# Fitting a minibinder to cytidine deaminase

The target is cytidine deaminase from Halalkalibacterium halodurans, an enzyme that converts cytidine to uridine. The site consists mostly of loops, and the binder is a helical protein of 82 residues.

Target sequence: MDRQMLIKEAIQAREGAYVPYSRFQVGAALLMKDGSVIRGANIENASYGLTNCAERTALFKAYSEGRRDVVAIAVVADTKRPVPPCGACRQVMAELCPADTKVYLGNLQGDIQEITVSELLPGAFTAEDMND

Starting binder sequence: GRRRQALAIMRELIMRYGASRAFFLEMMDYLKDQGFSLEEARDLQRDLLDLMRRLGYSRRERRRMRDFFRENDDEFEDFFNQ

The two are predicted to dock like this:
Amino acid sequence: MDRQMLIKEAIQAREGAYVPYSRFQVGAALLMKDGSVIRGANIENASYGLTNCAERTALFKAYSEGRRDVVAIAVVADTKRPVPPCGACRQVMAELCPADTKVYLGNLQGDIQEITVSELLPGAFTAEDMND
Amino acid sequence: GRRRQALAIMRELIMRYGASRAFFLEMMDYLKDQGFSLEEARDLQRDLLDLMRRLGYSRRERRRMRDFFRENDDEFEDFFNQ
């Protein structure tokens, strides 16, 4: 499965979002070592601290099912620029994924930014997130 | 309402893009696309700074965003007056 196909999986996953408060739908897709795909979408809660990002929804589902060999992650939203994961999702990725795991940040317009989990780490997070 | 939804989206955008120019541009595009007036958009900027405080952004991060809005107010105004 190539990068474009994983992005398409994430776009389809986005349709499963539960976003009554923001209407901001995010989709995520994990490519597993066996070639299978695990999808996630964001699930909002009236208590914001209980909101679960698309990436975490997919990663937690994979781990709870004993499927742990993540090869790549795609995340997409309806934005003008490729959408990055939030800080909480970056930390979860760092915990659950190999450092060299590819992360494809996308939008609905075909723009894609490729980065690795290690490049999203909290130290790099501060510099990259604050400097566009 | 529309303002509550806008603030919820701005929360999602800042959580993902950080307090950055990318966030600023995404926010402006969204607010204009939704038909917010310049005055309404400036009110939402103030609401965002309060939201950042409630979300635990540091005083440094909030000051950077406040300064960024101030430094780019001409760009913000021009964008909404087009």

Binder helix 1 lies against target S22 to V26, Y48, E55 and part of the loop from T79 to C86. Helix 2 meets target T79 to R81, and helix 3 reaches target Y48. However believable, all structures and binding effects here are computed, not measured.

Each candidate adds mutations to the working design, the best one so far. Mutations are always in the binder, and target residues are marked as such.

## Helix 1 and the loops around it

Q: What does R16L/L25W do to the starting design?

A: It is predicted to be very harmful. Binder R16 forms a salt bridge with target E55, hydrogen-bonds to the backbone of target P84 and rests against target V26 and C86. Leucine can make neither polar interaction, while tryptophan adds bulk beside target R81. The candidate cannot be placed reliably, so either explanation is an inference.

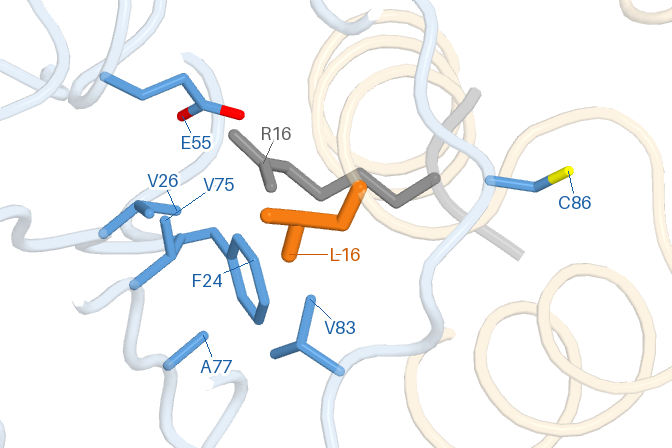
R16L near target V26, E55 and C86, with the old side chain gray, the new one orange and target residues blue. Dashes in these pictures mark polar contacts in a single prediction; the text goes by what most predictions agree on, which may be fewer bonds.

Q: How does R16F/A22D/L25D fare?

A: It comes out far behind in the prediction, with no dependable model of the complex. Phenylalanine cannot pair with target E55 as R16 does, which is a plausible cause, although the new aspartates near target R81 may contribute.

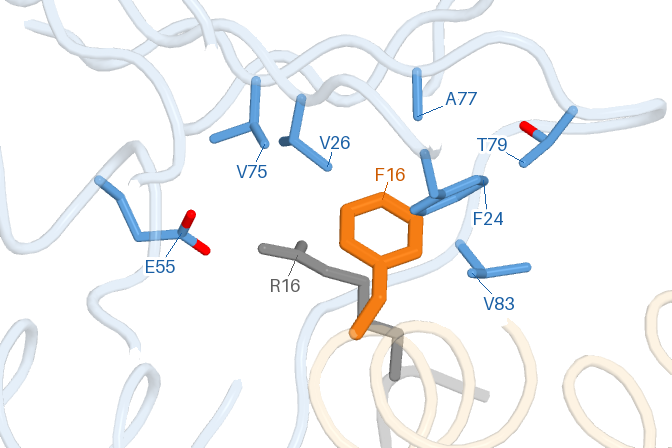
R16F among target F24, V26, E55 and V83.

Q: What follows from M15D/R21K?

A: The pair is predicted to be harmless, but brings no gain and is not kept. Binder M15 only grazes target Y48, whereas D15 hydrogen-bonds to it. K21 reaches target D129, where R21 has no lasting partner. Extra contacts need not improve a design.

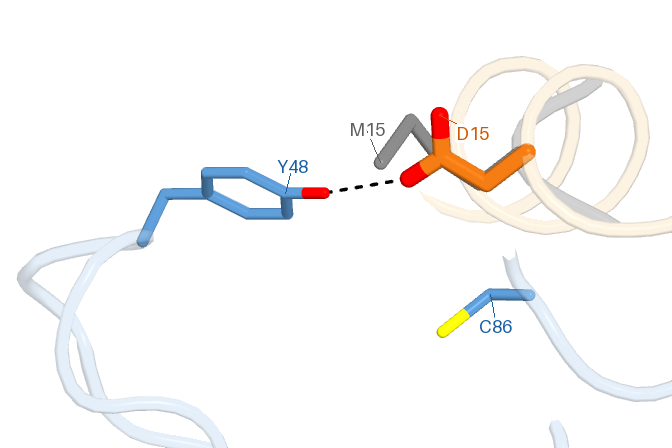
M15D beside target Y48 and C86.

Q: Where does R16H/A19P stand?

A: It falls behind in the prediction. H16 keeps the hydrogen bond to the backbone of target P84 but loses the salt bridge to target E55. P19 gains contact with target F125 and D129, apparently without compensating. Arginine's reach and charge seem to matter beyond that backbone bond.

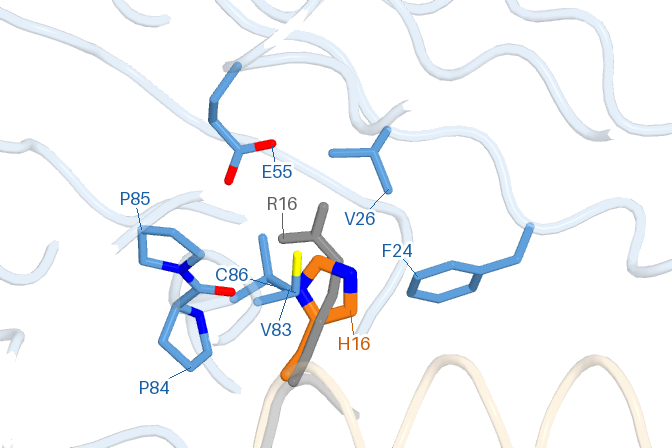
R16H with target E55, V83, P84 and C86.

Q: What is the effect of E12M/Y17F/D29E?

A: It is predicted to be helpful and becomes the working design. M12 still leans on target F24 but removes a negative charge near target E44, probably easing repulsion. F17 gives up tyrosine's hydrogen bonds to target T79 and the backbone of target R81 and P82, yet its ring stays against target V83 and P84. E29 retains the salt bridge to target R81, though not to target K80. No single mutation can claim the gain.

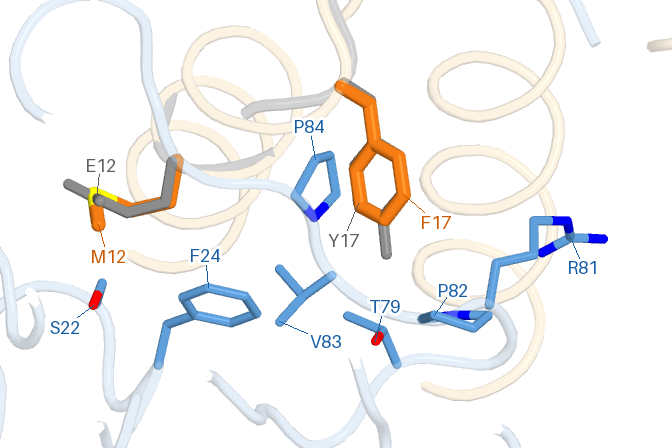
Y17F and E12M with target F24, T79, V83 and P84.

Q: How does I9R/M52L compare?

A: It comes out ahead in the prediction, and both mutations are carried forward. I9 touches target S22 and F24. The longer R9 keeps the latter contact and donates a hydrogen bond to the backbone of target D78, while binder A8 gains contact with target Y21. Position 52 merely loses a faint contact with target F125, so R9 is the likelier cause, though it is not tested alone.

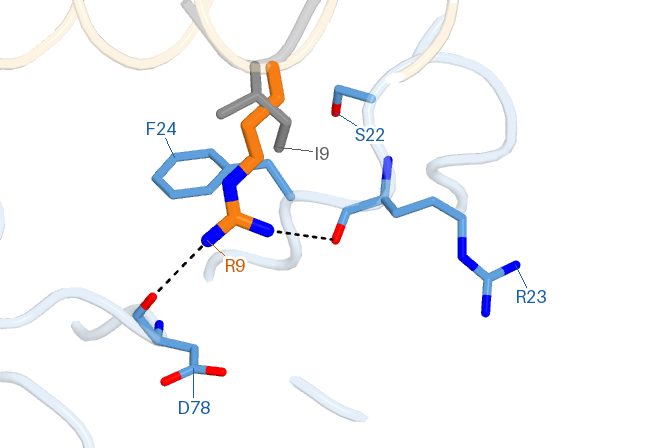
I9R near target S22, R23, F24 and D78.

Q: What happens with R11V/M12T?

A: These mutations are predicted to be harmful. V11 still touches target Y48, and T12 keeps target F24 while hydrogen-bonding to target Y48. However, binder R9 loses its bond to target D78. The short, beta-branched side chains may cover this surface less well, and both generally suit helices less than the residues they replace.

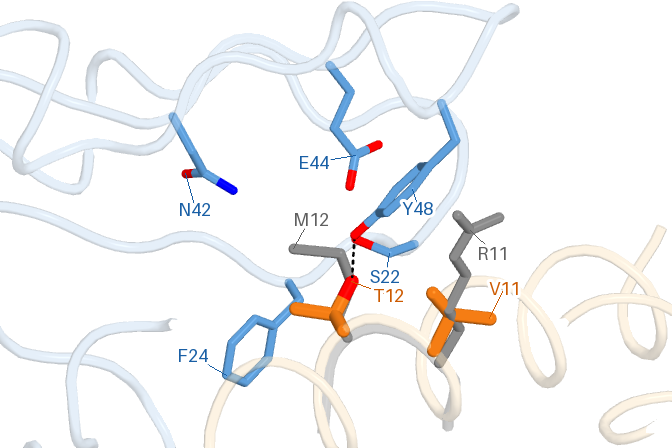
M12T and R11V with target F24, E44 and Y48.

Q: How does the design respond to A8G/L25E?

A: It comes out behind in the prediction. Without alanine's methyl group, position 8 only brushes target Y21 and S22, and glycine may also loosen the helix. E25 gains a salt bridge with target R81, but binder E26 loses its own, so the pairing is simply exchanged.

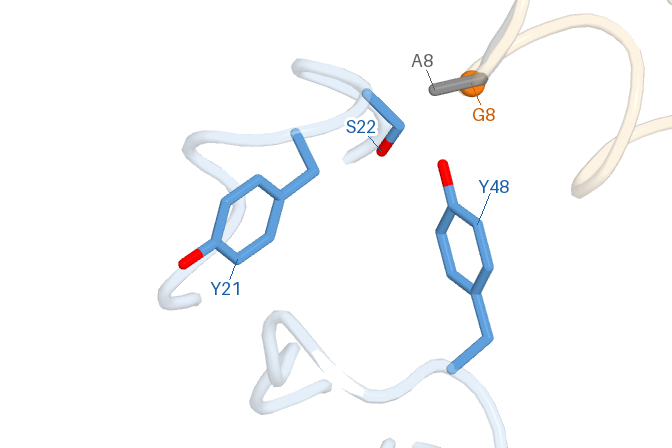
A8G facing target Y21, S22 and Y48.

Q: What comes of A8L/M15Y/L25W?

A: The combination is predicted to be severely harmful, and no reliable bound arrangement emerges. All three side chains grow at existing contacts: position 8 at target Y21 and S22, 15 at target Y48, and 25 at target R81. Crowding is a reasonable guess, but its source cannot be singled out.

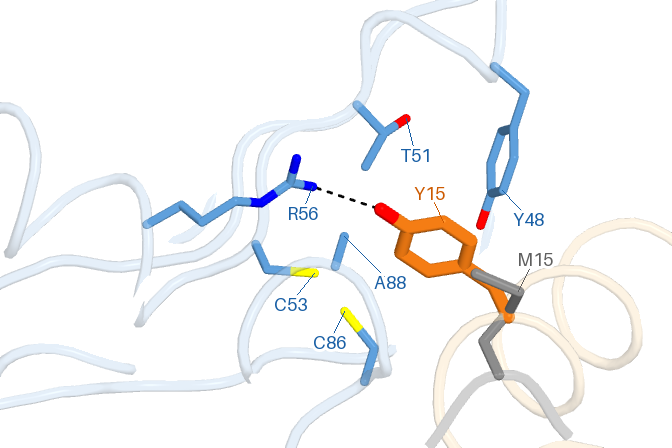
M15Y near target Y48, C53 and C86.

Q: What does R9I/R11H/F17Y do?

A: It lands behind in the prediction. I9 cannot make arginine's bond to the backbone of target D78, and H11 nearly loses touch with target Y48. Y17 recovers its hydrogen bonds to target T79, R81 and P82, but these do not rescue the candidate.

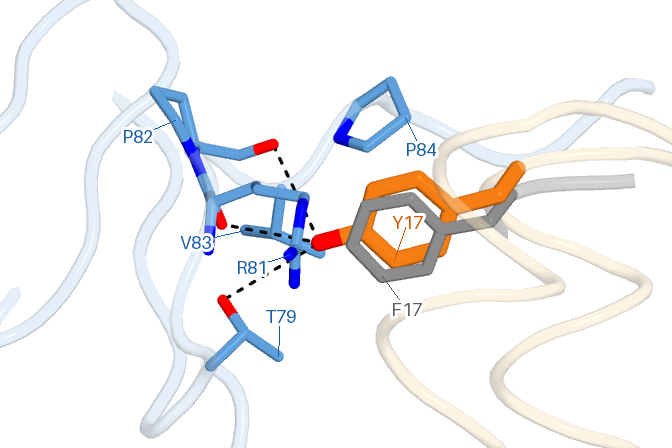
F17Y beside target T79 and R81 to P84.

## Helix 2 and target K80 and R81

Q: What is the result of A22D/D33E?

A: It is predicted to be harmless, with no real gain, and the working design stays. D22 turns a glancing contact with target R81 into a salt bridge, and E33 pairs with target K80 just as D33 does. Binder R9 loses its bond to target D78, which may offset any benefit.

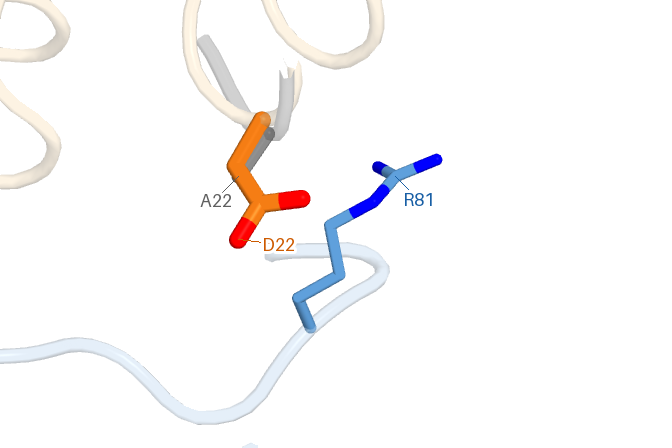
A22D next to target R81.

Q: And A22D/R59E?

A: This candidate comes out about level in the prediction and is set aside. D22 sits more firmly against target R81 than alanine does, here without a salt bridge. Position 59, in helix 4, has no persistent target contact with either charge.

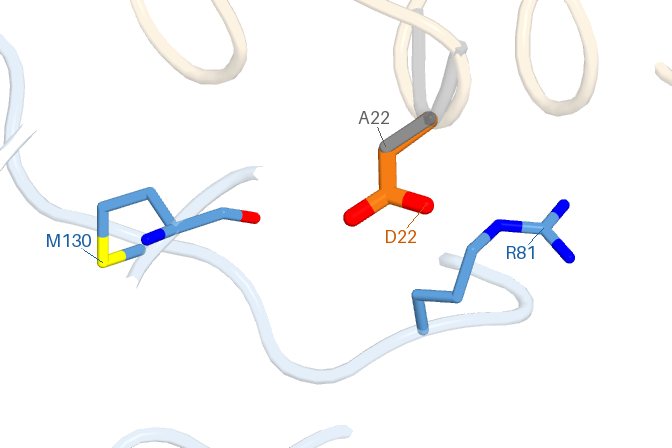
A22D with target R81 and M130.

Q: How does A22D/F68L fare?

A: It edges slightly ahead in the prediction and becomes the working design. D22 again rests on target R81, and binder E29 gains contact with target K80. Neither F68 nor L68 engages the target. Since the two preceding candidates also carry A22D and come out level, the contacts do not clearly explain this small gain.

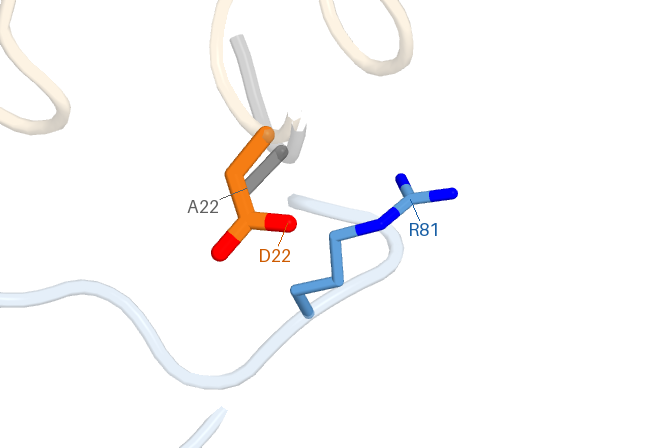
A22D alongside target R81.

Q: What follows from R21Y/M28I/D33E?

A: The set is predicted to be harmless but no better, and is not adopted. Binder positions 21 and 28 lack lasting target contacts before and after, and E33 preserves the salt bridge to target K80. Binder L25 and E26 lose some contact with target R81, and R9 its bond to target D78, at no evident net cost.

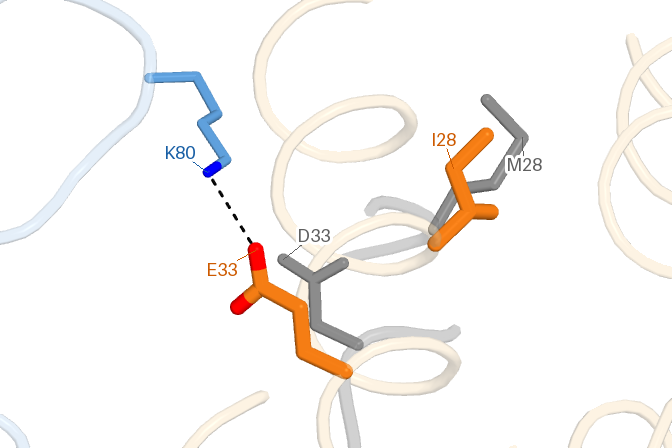
D33E and M28I, shown with target K80.

## Helix 1, from target S22 to P84

Q: What does restoring two starting residues, R9I/F17Y, do?

A: It is predicted to be harmful. In the working design, R9 hydrogen-bonds to the backbone of target R23 and D78 and touches target F24, whereas I9 meets only target S22. Y17 bonds to the backbone of target R81 but loses contact with target T79. With R11 unchanged this time, the result supports R9 and F17 as a pair, without separating them.

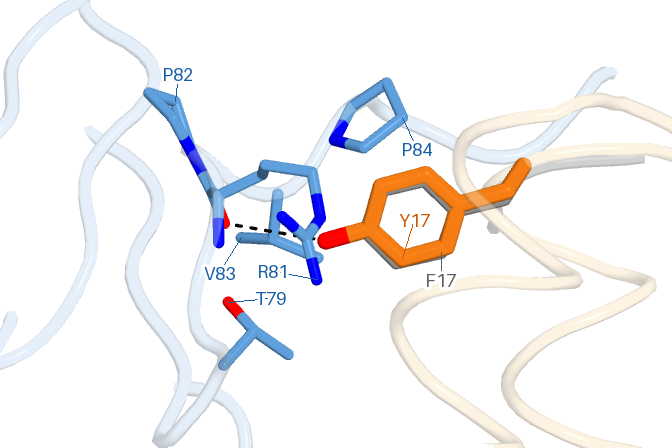
F17Y near target T79, R81 and P84.

Q: Where does R16F/F17Y/L25Q stand?

A: It drops far behind in the prediction, and its position on the target is too uncertain to interpret. F16 can make neither the salt bridge to target E55 nor arginine's bond to target P84. That fits the other R16 replacements, though the mutations at 17 and 25, beside target P84 and R81, may share the blame.

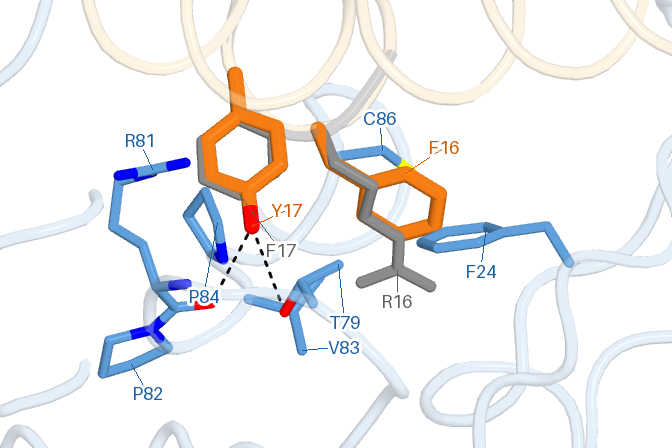
R16F and F17Y among target F24, T79, V83 and P84.

Q: What is the effect of Q5I/M12Y/R16I?

A: The prediction puts it behind. I16 lies against target F24, V83 and P84 but lacks arginine's polar links, and I5 keeps target R23 while losing target S22. Y12 extends to target E44 and hydrogen-bonds to target N42. Nonpolar contact at 16 seems a poor substitute for charge pairing, even with these additions nearby.

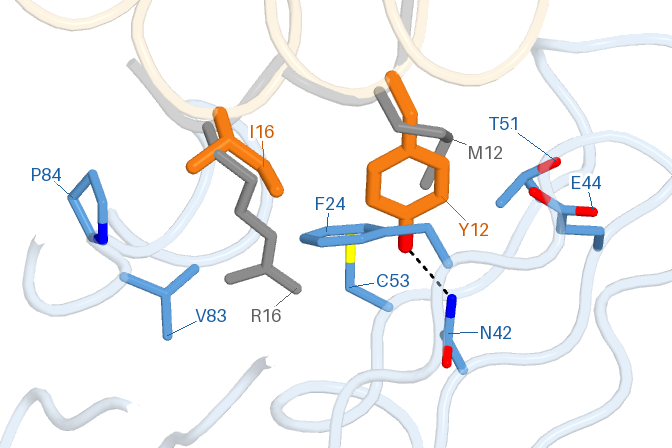
R16I and M12Y with target F24, N42, E44 and P84.

Q: How does Q5Y/R9Y/D22E compare?

A: It is predicted to be slightly harmful. Y9 rests on target R23 and F24 but lacks arginine's backbone hydrogen bonds, and binder D33 loses its salt bridge to target K80. Y5 touches target Y21 and hydrogen-bonds to target R23, perhaps softening the loss. E22 meets target R81 much as D22 does.

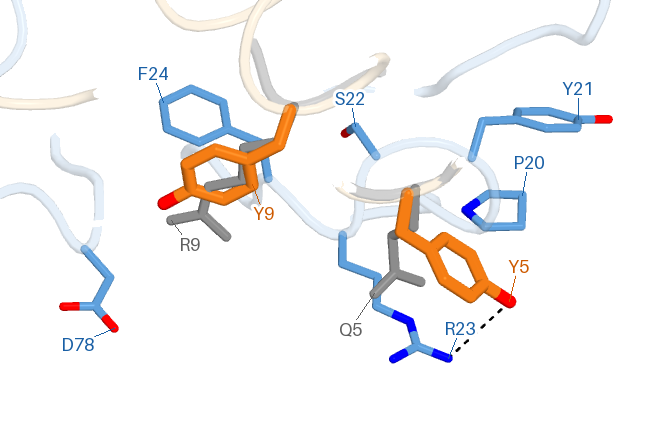
R9Y and Q5Y beside target Y21, R23, F24 and D78.

## The acidic face of helix 2

Q: What happens with R21Y/E29D/E71R?

A: It comes out roughly even in the prediction, so the working design stands. The shorter D29 still touches target K80 but loses the salt bridge to target R81, and binder D33 loses its bridge to target K80. Binder positions 21 and 71 have no steady partner either way. These salt bridges seem dispensable, although new contacts from binder S58 and R60 around target N131 may compensate.

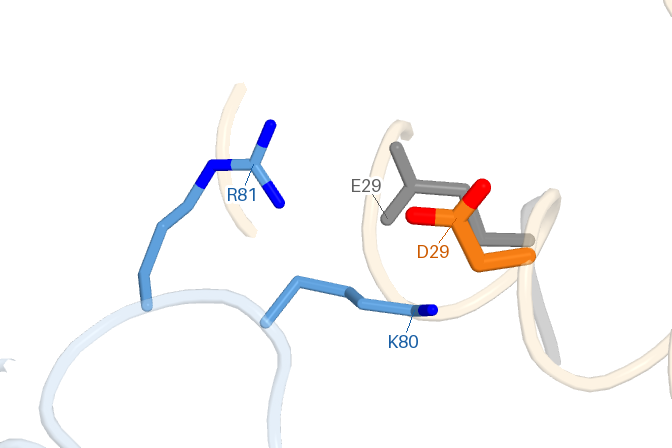
E29D facing target K80 and R81.

## The whole interface

The best design carries I9R/E12M/Y17F/A22D/D29E/M52L/F68L. It comes out far ahead of the start in the prediction, with a confidently modelled interface.

Final binder sequence: GRRRQALARMRMLIMRFGASRDFFLEMMEYLKDQGFSLEEARDLQRDLLDLLRRLGYSRRERRRMRDLFRENDDEFEDFFNQ

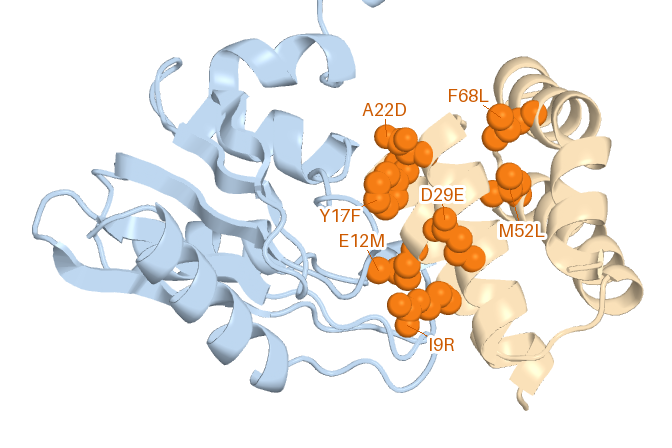
The final complex, with the target pale blue, the binder pale orange and side chains that differ from the start as orange spheres.

The predictions favor a binder anchored by helix 1, above all with arginine at 16 reaching target E55 and the backbone of target P84. Every candidate that replaces it falls behind, although each carries other mutations too. Around it, they favor a combination: arginine at 9 for the backbone of target R23 and D78, uncharged methionine at 12 on target F24, and phenylalanine at 17 against target T79 and P84. Small alanine at 8 fits target Y21 and S22, while the long side chains of R11 and M15 cover target Y48.

On helix 2, the favored design presents acids at 22, 26, 29 and 33 to target K80 and R81, with E26 also bonding to their backbone and leucine at 25 alongside. Exchanging aspartate and glutamate appears tolerated at 29 and 33.

The predictions disfavor candidates with glycine at 8, short branched residues at 11 and 12, or added bulk at 8, 15 and 25 together. They also give no automatic reward for a new hydrogen bond or salt bridge, especially when an existing contact is lost in exchange.